Student: The target is an SseB family protein from Lachnospiraceae.

Target sequence: MSVKINEEEKKEYIEYMLQNNTIEENLKNWKQNQNSEVLSKMLETIAAKSEECAGLILSVKSDSIPTGADNIALFSDFDGGVIHRVIDNEGKSYAMLFTSKEKFKECDDTSGIVMFIDEVFELIVDKEELDGMVMNIYKEDVVFNKFVMRVVIWLIRQASDKGKCTEVAEN

Starting minibinder: RTLIGRVLNPKNQNDRFDLLKELVERMKKLSKKEQGDIASEVLSKVDPDYEQSYAFMFKFGLSQ

Predicted starting complex, target first:
């Protein structure tokens, strides 16, 4: 059973999904002190937000979704296209994820789609052309290789008996 | 022994997580001393970029 929502309701739902302050604080903590306890807290926080049905903005190239932070859409409105990626100094390719519209604001030449954390992590690890993702590249700039992303997926699955998150009204 | 070598130097990087997860599962059948010896060997030899995340998997996985 699905429910259609109007554009204002979609914007409100997207804002609800992007309540990621605790993730952002842990990204800052990791950049300040890269030790195992901070790593553990960061990974566990991301998994906990996934259980709360939080999402992240994925930068994409799309013909159907306008570019810019004012046009962020739900994944269900993404009708195909490619994951936008950045290449580091070693030739590694990363998808770009963002915790909020503010963090995405500088990514004005691509479109943003919001996906649940678990779904976007699984999408990225399945892409052979990607080596991982970078979260908030214009601020905290924290790189997650696929191994670390698989660890987070594993943590989420250990807690998954709490049920699946569902996008509003779309298949 | 062969599994430890693959965990340290996977032919395909996409296999790294599954290999380490398998190693952790096999380690659950061993004594705490043996678990510590294997974890120390792996952590001392693994690519430094993975050391902290491997340590996390040993800690979390063996506590399950």
């Amino acid at each position: 059973m699905s429910v259609k929502i109007n554009e204002e309701e979609k914007k409100e739902y997207i804002e609800y999904m992007l309540q990621n302050n605790t993730i952002e604080e842990n990204l800052k903590n990791w950049k300040q002190n890269q030790n195992s306890e901070v790593l553990s807290k960061m990974l566990e926080t991301i998994a906990a937000k996934s259980e709360e049905c939080a999402g992240l903005i994925l930068s994409v190239k799309s013909d159907s979704i306008p570019t810019g932070a004012d046009n962020i859409a739900l994944f269900s409105d993404f009708d195909g296209g490619v994951i936008h990626r950045v290449i580091d100094n070693e030739g590694k390719s990363y998808a770009m994820l963002f915790t909020s519209k503010e963090k995405f604001k500088e990514c004005d030449d691509t479109s943003g789609i919001v996906m649940f954390i678990d779904e976007v992590f699984e999408l990225i690890v399945d892409k052979e052309e990607l080596d991982g993702m970078v979260m908030n590249i214009y601020k905290e700039d924290v790189v997650f290789n696929k191994f670390v992303m698989r660890v987070v997926i594993w943590l989420i699955r250990q807690a998954s008996d709490k049920g699946k998150c569902t996008e509003v009204a779309e298949n | 022994r062969t599994l430890i070598g693959r965990v340290l130097n996977p032919k395909n990087q996409n296999d790294r997580f599954d290999l380490l997860k398998e190693l952790v599962e096999r380690m659950k059948k061993l004594s705490k001393k043996e678990q510590g010896d294997i974890a120390s060997e792996v952590l001392s030899k693994v690519d430094p970029d993975y050391e902290q995340s491997y340590a996390f998997m040993f800690k979390f996985g063996l506590s399950q």

Tutor: All structures and binding effects here are computed rather than measured, so they may be mistaken.

Student: What does F60Y do to the binder?

Tutor: Predicted binding is about the same. Either ring at this helix 4 position lies against the target's W154, L155 and Q158, so the extra hydroxyl seems to add little. The starting design remains the running best.

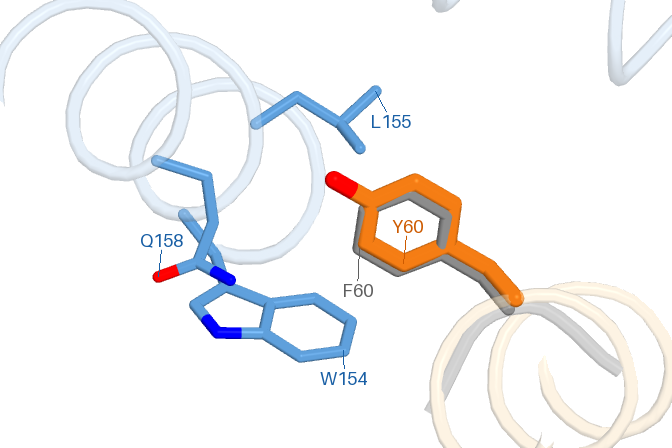
F60Y, with the old side chain gray, the new one orange, and target residues W154, L155 and Q158 blue. In every panel, a dashed line is a polar contact in that particular model; the text counts only contacts that most of the models share.

Student: How about K21Y, F56Y and M57N together?

Tutor: That variant scores far below the running best and has no reliable placement. Originally, K21 in helix 2 touches target W154, while F56 and M57 in helix 4 cover target residues including L43, V151 and L155. Adding polar groups over that greasy patch may be costly, though no substitution is isolated.

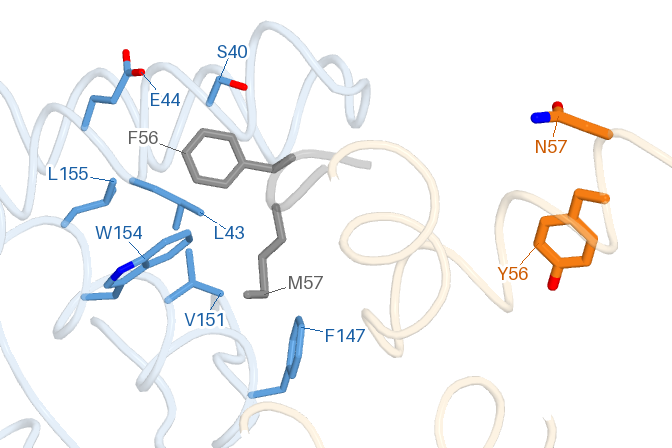
F56Y and M57N laid onto the earlier pose, near target L43, F147, V151 and L155.

Student: And R1M, F56H and F60K?

Tutor: Predicted affinity is much lower, and the binding geometry is uncertain. Binder R1 is a loop residue without steady contact, whereas both phenylalanines meet target L155 and its hydrophobic neighbors. Making those two polar or charged is the likelier cause.

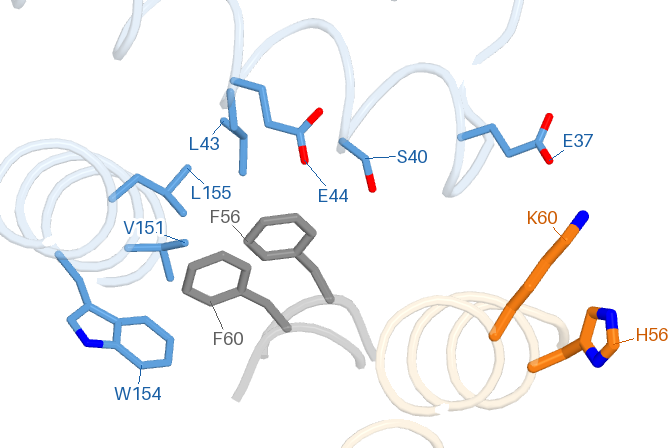
F56H and F60K overlaid on the earlier pose, beside target L43, V151, W154 and L155.

Student: What happens with Y50F, Y54M and F60M?

Tutor: They are expected to reduce affinity sharply. The original helix 4 tyrosines both rest on target F147, and F60 meets target W154. The replacements are hydrophobic, so shape or the lost hydroxyls may matter, but the modelled complex is too uncertain to tell.

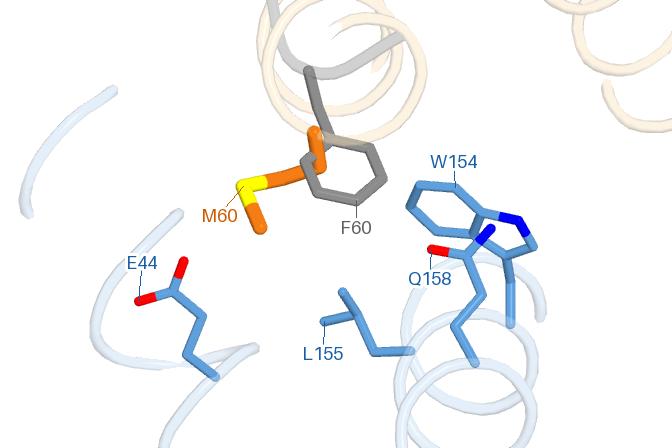
F60M with target W154, L155 and Q158.

Student: What about F17Q, S53L and Q64N?

Tutor: This variant is far inferior by the score, with no dependable pose. Binder F17 in helix 2 spans target F147, R150, V151 and W154. Binder S53 also meets F147, while the terminal Q64 only grazes target Q158. Losing the broad F17 contact is a plausible cause, though a bulkier residue at 53 could contribute.

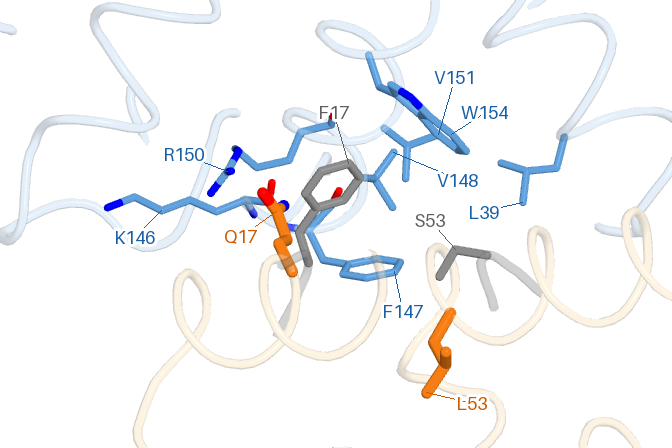
F17Q and S53L placed on the earlier pose, among target L39, F147, R150, V151 and W154.

Student: And N14L alone?

Tutor: Predicted binding is much weaker, and the binder's placement becomes unclear. Its N14, in helix 2, only brushes target K146 and R150. Leucine may suit those charged neighbors poorly, but such light contact doesn't explain so large a drop.

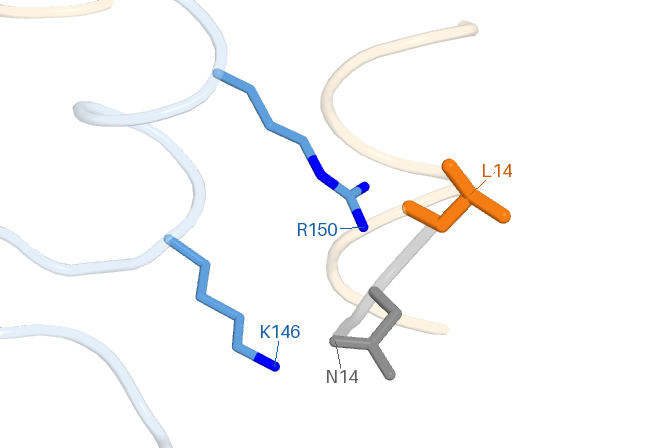
N14L beside target K146 and R150.

Student: How does K21E with F60Y fare?

Tutor: It scores below the running best, without a trustworthy pose. Since F60Y alone is about neutral, suspicion falls on K21E. Lysine's long, positively charged side chain probably suits the ring of target W154 better than glutamate does.

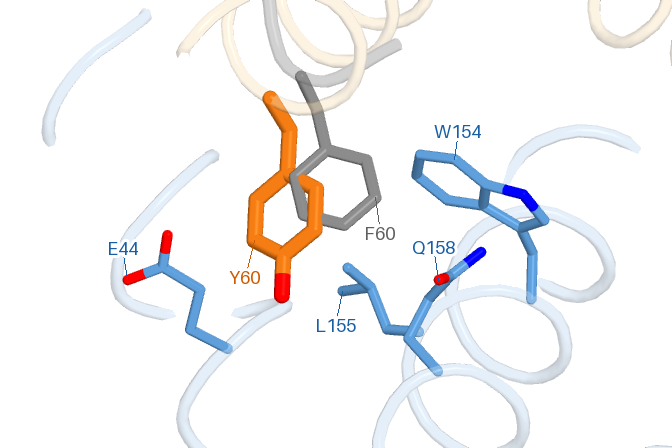
F60Y near target E44, W154, L155 and Q158.

Student: What do Q52L and S53P do?

Tutor: They are expected to enhance affinity greatly. In helix 4, L52 gives up glutamine's hydrogen bond to the target's Q34 backbone, keeps contact with W30 and N35, and adds S36. Where serine meets only target F147, proline also reaches L39 and V148. Broader nonpolar packing may explain the gain, though the credit can't be divided. Both substitutions enter the running best.

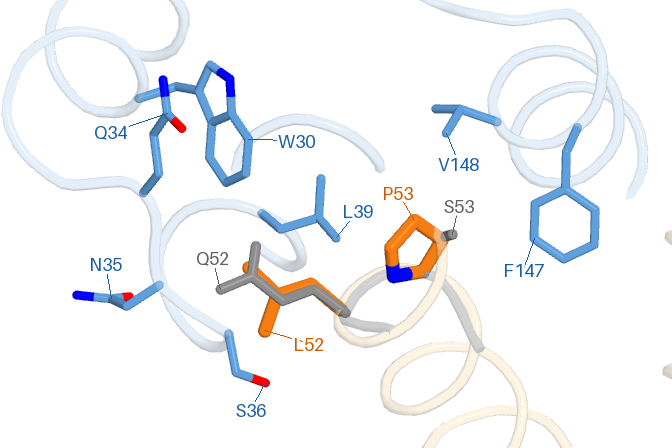
Q52L and S53P with target W30, N35, S36, L39, F147 and V148.

Student: On that background, what about Y54W?

Tutor: Predicted affinity is far lower. The tyrosine sits against target F147, and with tryptophan no clear arrangement emerges. Perhaps the larger ring doesn't fit among the other binder side chains surrounding F147.

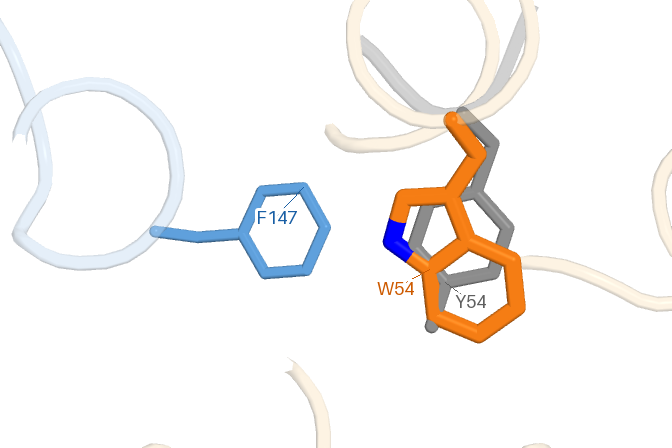
Y54W next to target F147.

Student: And K21D with Y50F?

Tutor: The pair scores far below the running best. F50 keeps the contact with target F147, but the short aspartate scarcely reaches target W154, and binder F60 loses its contact with target Q158. This again suggests that an acid suits position 21 poorly, although the missing Y50 hydroxyl may also count.

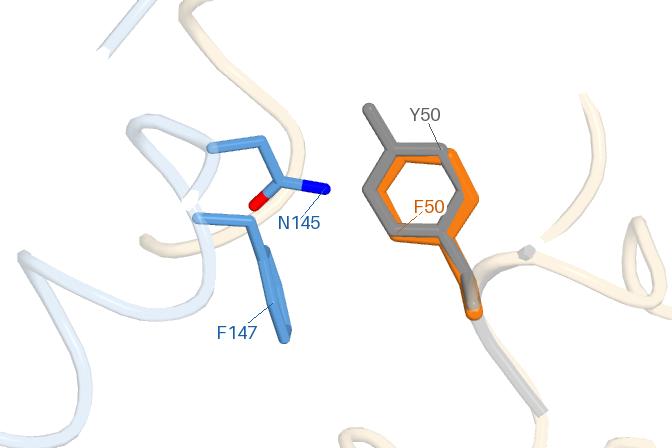
Y50F with target N145 and F147.

Student: What comes of L20W and F60L?

Tutor: Much weaker predicted binding, with the geometry unresolved. Binder L20 in helix 2 leans on target F147, where tryptophan might crowd the interface. Leucine at 60 might cover target W154 and L155 less well than a ring. Either could be responsible.

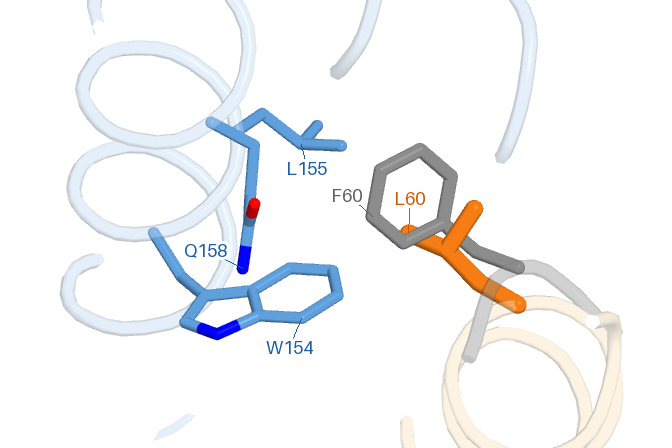
F60L beside target W154, L155 and Q158.

Student: How about P53D?

Tutor: It is far inferior by the score and cannot be placed reliably. Proline nestles against target L39, F147 and V148, all hydrophobic, so burying a charge there is probably expensive.

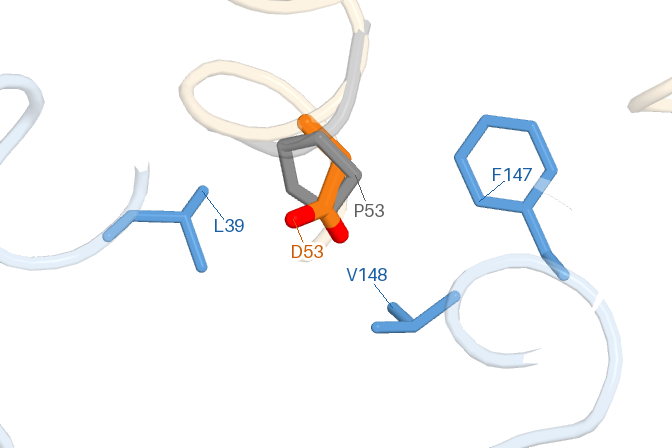
P53D among target L39, F147 and V148.

Student: And Y50S?

Tutor: This substitution is expected to reduce affinity greatly. Serine is probably too small to replace the ring's packing against target F147, although there is no firm pose to confirm that.

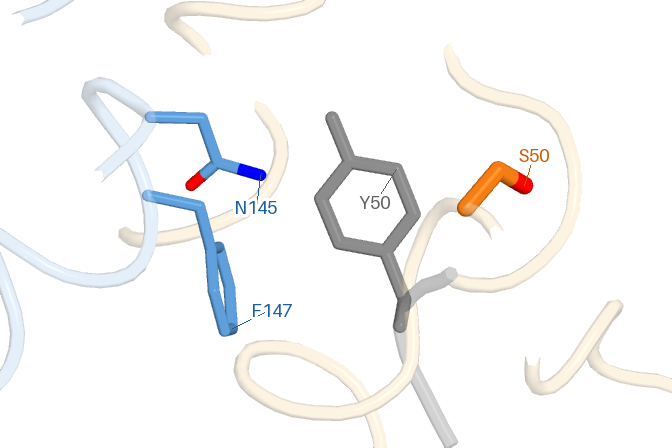
Y50S laid onto the earlier pose, near target N145 and F147.

Student: What does F56K do?

Tutor: Predicted affinity is much lower, and the docking is doubtful. In the running best, F56 lies against target S40, L43, E44, V151 and L155. Lysine could in principle pair with E44, but that apparently cannot make up for removing a ring from this largely nonpolar site.

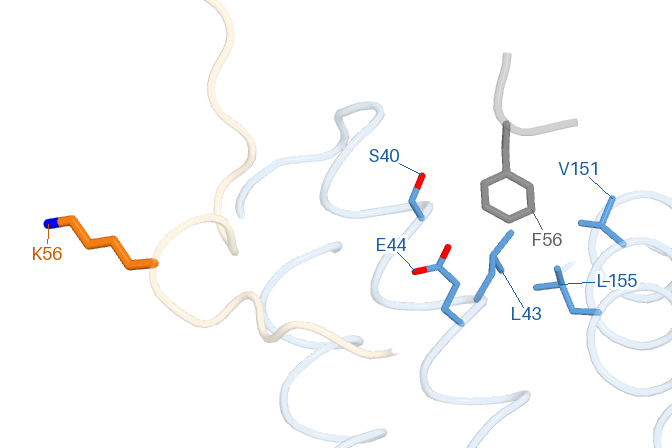
F56K overlaid on the earlier pose, with target S40, L43, E44, V151 and L155.

Student: What about K29P, D49E and F60Y?

Tutor: This variant scores far above the running best and replaces it. Binder D49 has no steady contact, whereas the longer E49 reaches from helix 4 to hydrogen-bond with target N145. Loop position 29 makes no lasting contact either way, and Y60 keeps phenylalanine's partners. Elsewhere, target R150 gains a backbone hydrogen bond with binder N14 and loses its salt bridge with binder D18. The E49 bond is a plausible contributor, and proline may stiffen the loop, but neither is tested alone.

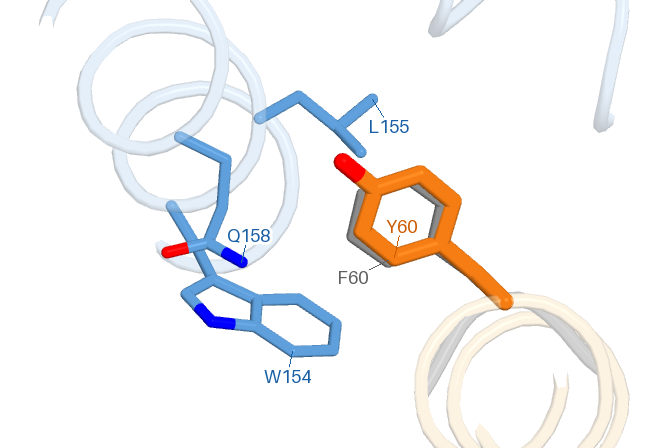
F60Y against target W154, L155 and Q158.

Student: And Q13D?

Tutor: Predicted binding is stronger, so D13 joins the running best. Glutamine at this helix 2 position has no consistent contact, but aspartate settles against target N145, K146 and F147, perhaps helped by the lysine's positive charge. Binder N14 trades its backbone bond for another hydrogen bond to target R150 and one to the backbone of target V125. The binder's D18 also regains its salt bridge with R150.

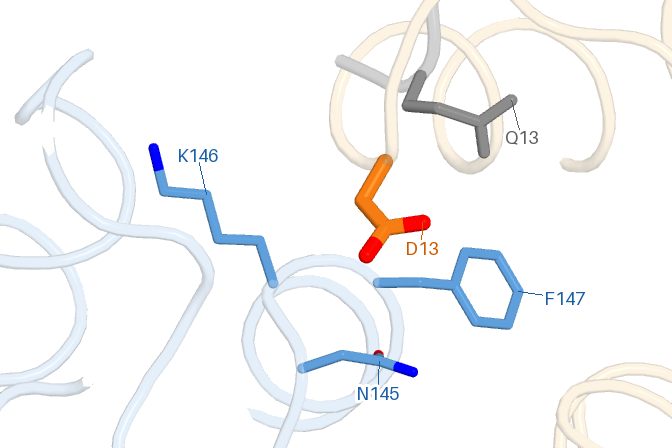
Q13D, with the old binder laid onto the new pose, beside target N145, K146 and F147.

Student: Which design is best overall?

Tutor: The one carrying Q13D, K29P, D49E, Q52L, S53P and F60Y. It scores far above the start, and its interface is predicted with confidence.

Final sequence: RTLIGRVLNPKNDNDRFDLLKELVERMKPLSKKEQGDIASEVLSKVDPEYELPYAFMFKYGLSQ

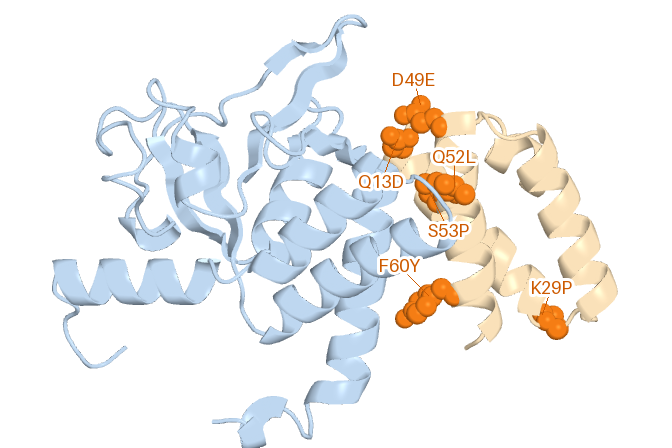
The final complex, with the target pale blue, the binder pale orange, and side chains that differ from the start as orange spheres.

Student: So what does this target want from a binder?

Tutor: The predictions favor a closely fitted hydrophobic center. Target F147 is surrounded by binder residues including F17, L20, Y50, P53, Y54 and M57. Beside them, the favored binder has phenylalanine at 56, phenylalanine or tyrosine at 60, lysine at 21 against target W154, and leucine at 52 accompanying the proline. At the rim, the predictions favor polar side chains: binder D13, N14, D18 and E49, facing target N145, K146 and R150.

Single substitutions argue against aspartate at 53, lysine at 56, serine at 50, tryptophan at 54 and leucine at 14. Acids at 21 and loss of the ring at 17 or 60 also look unfavorable, though that evidence comes only from combined substitutions.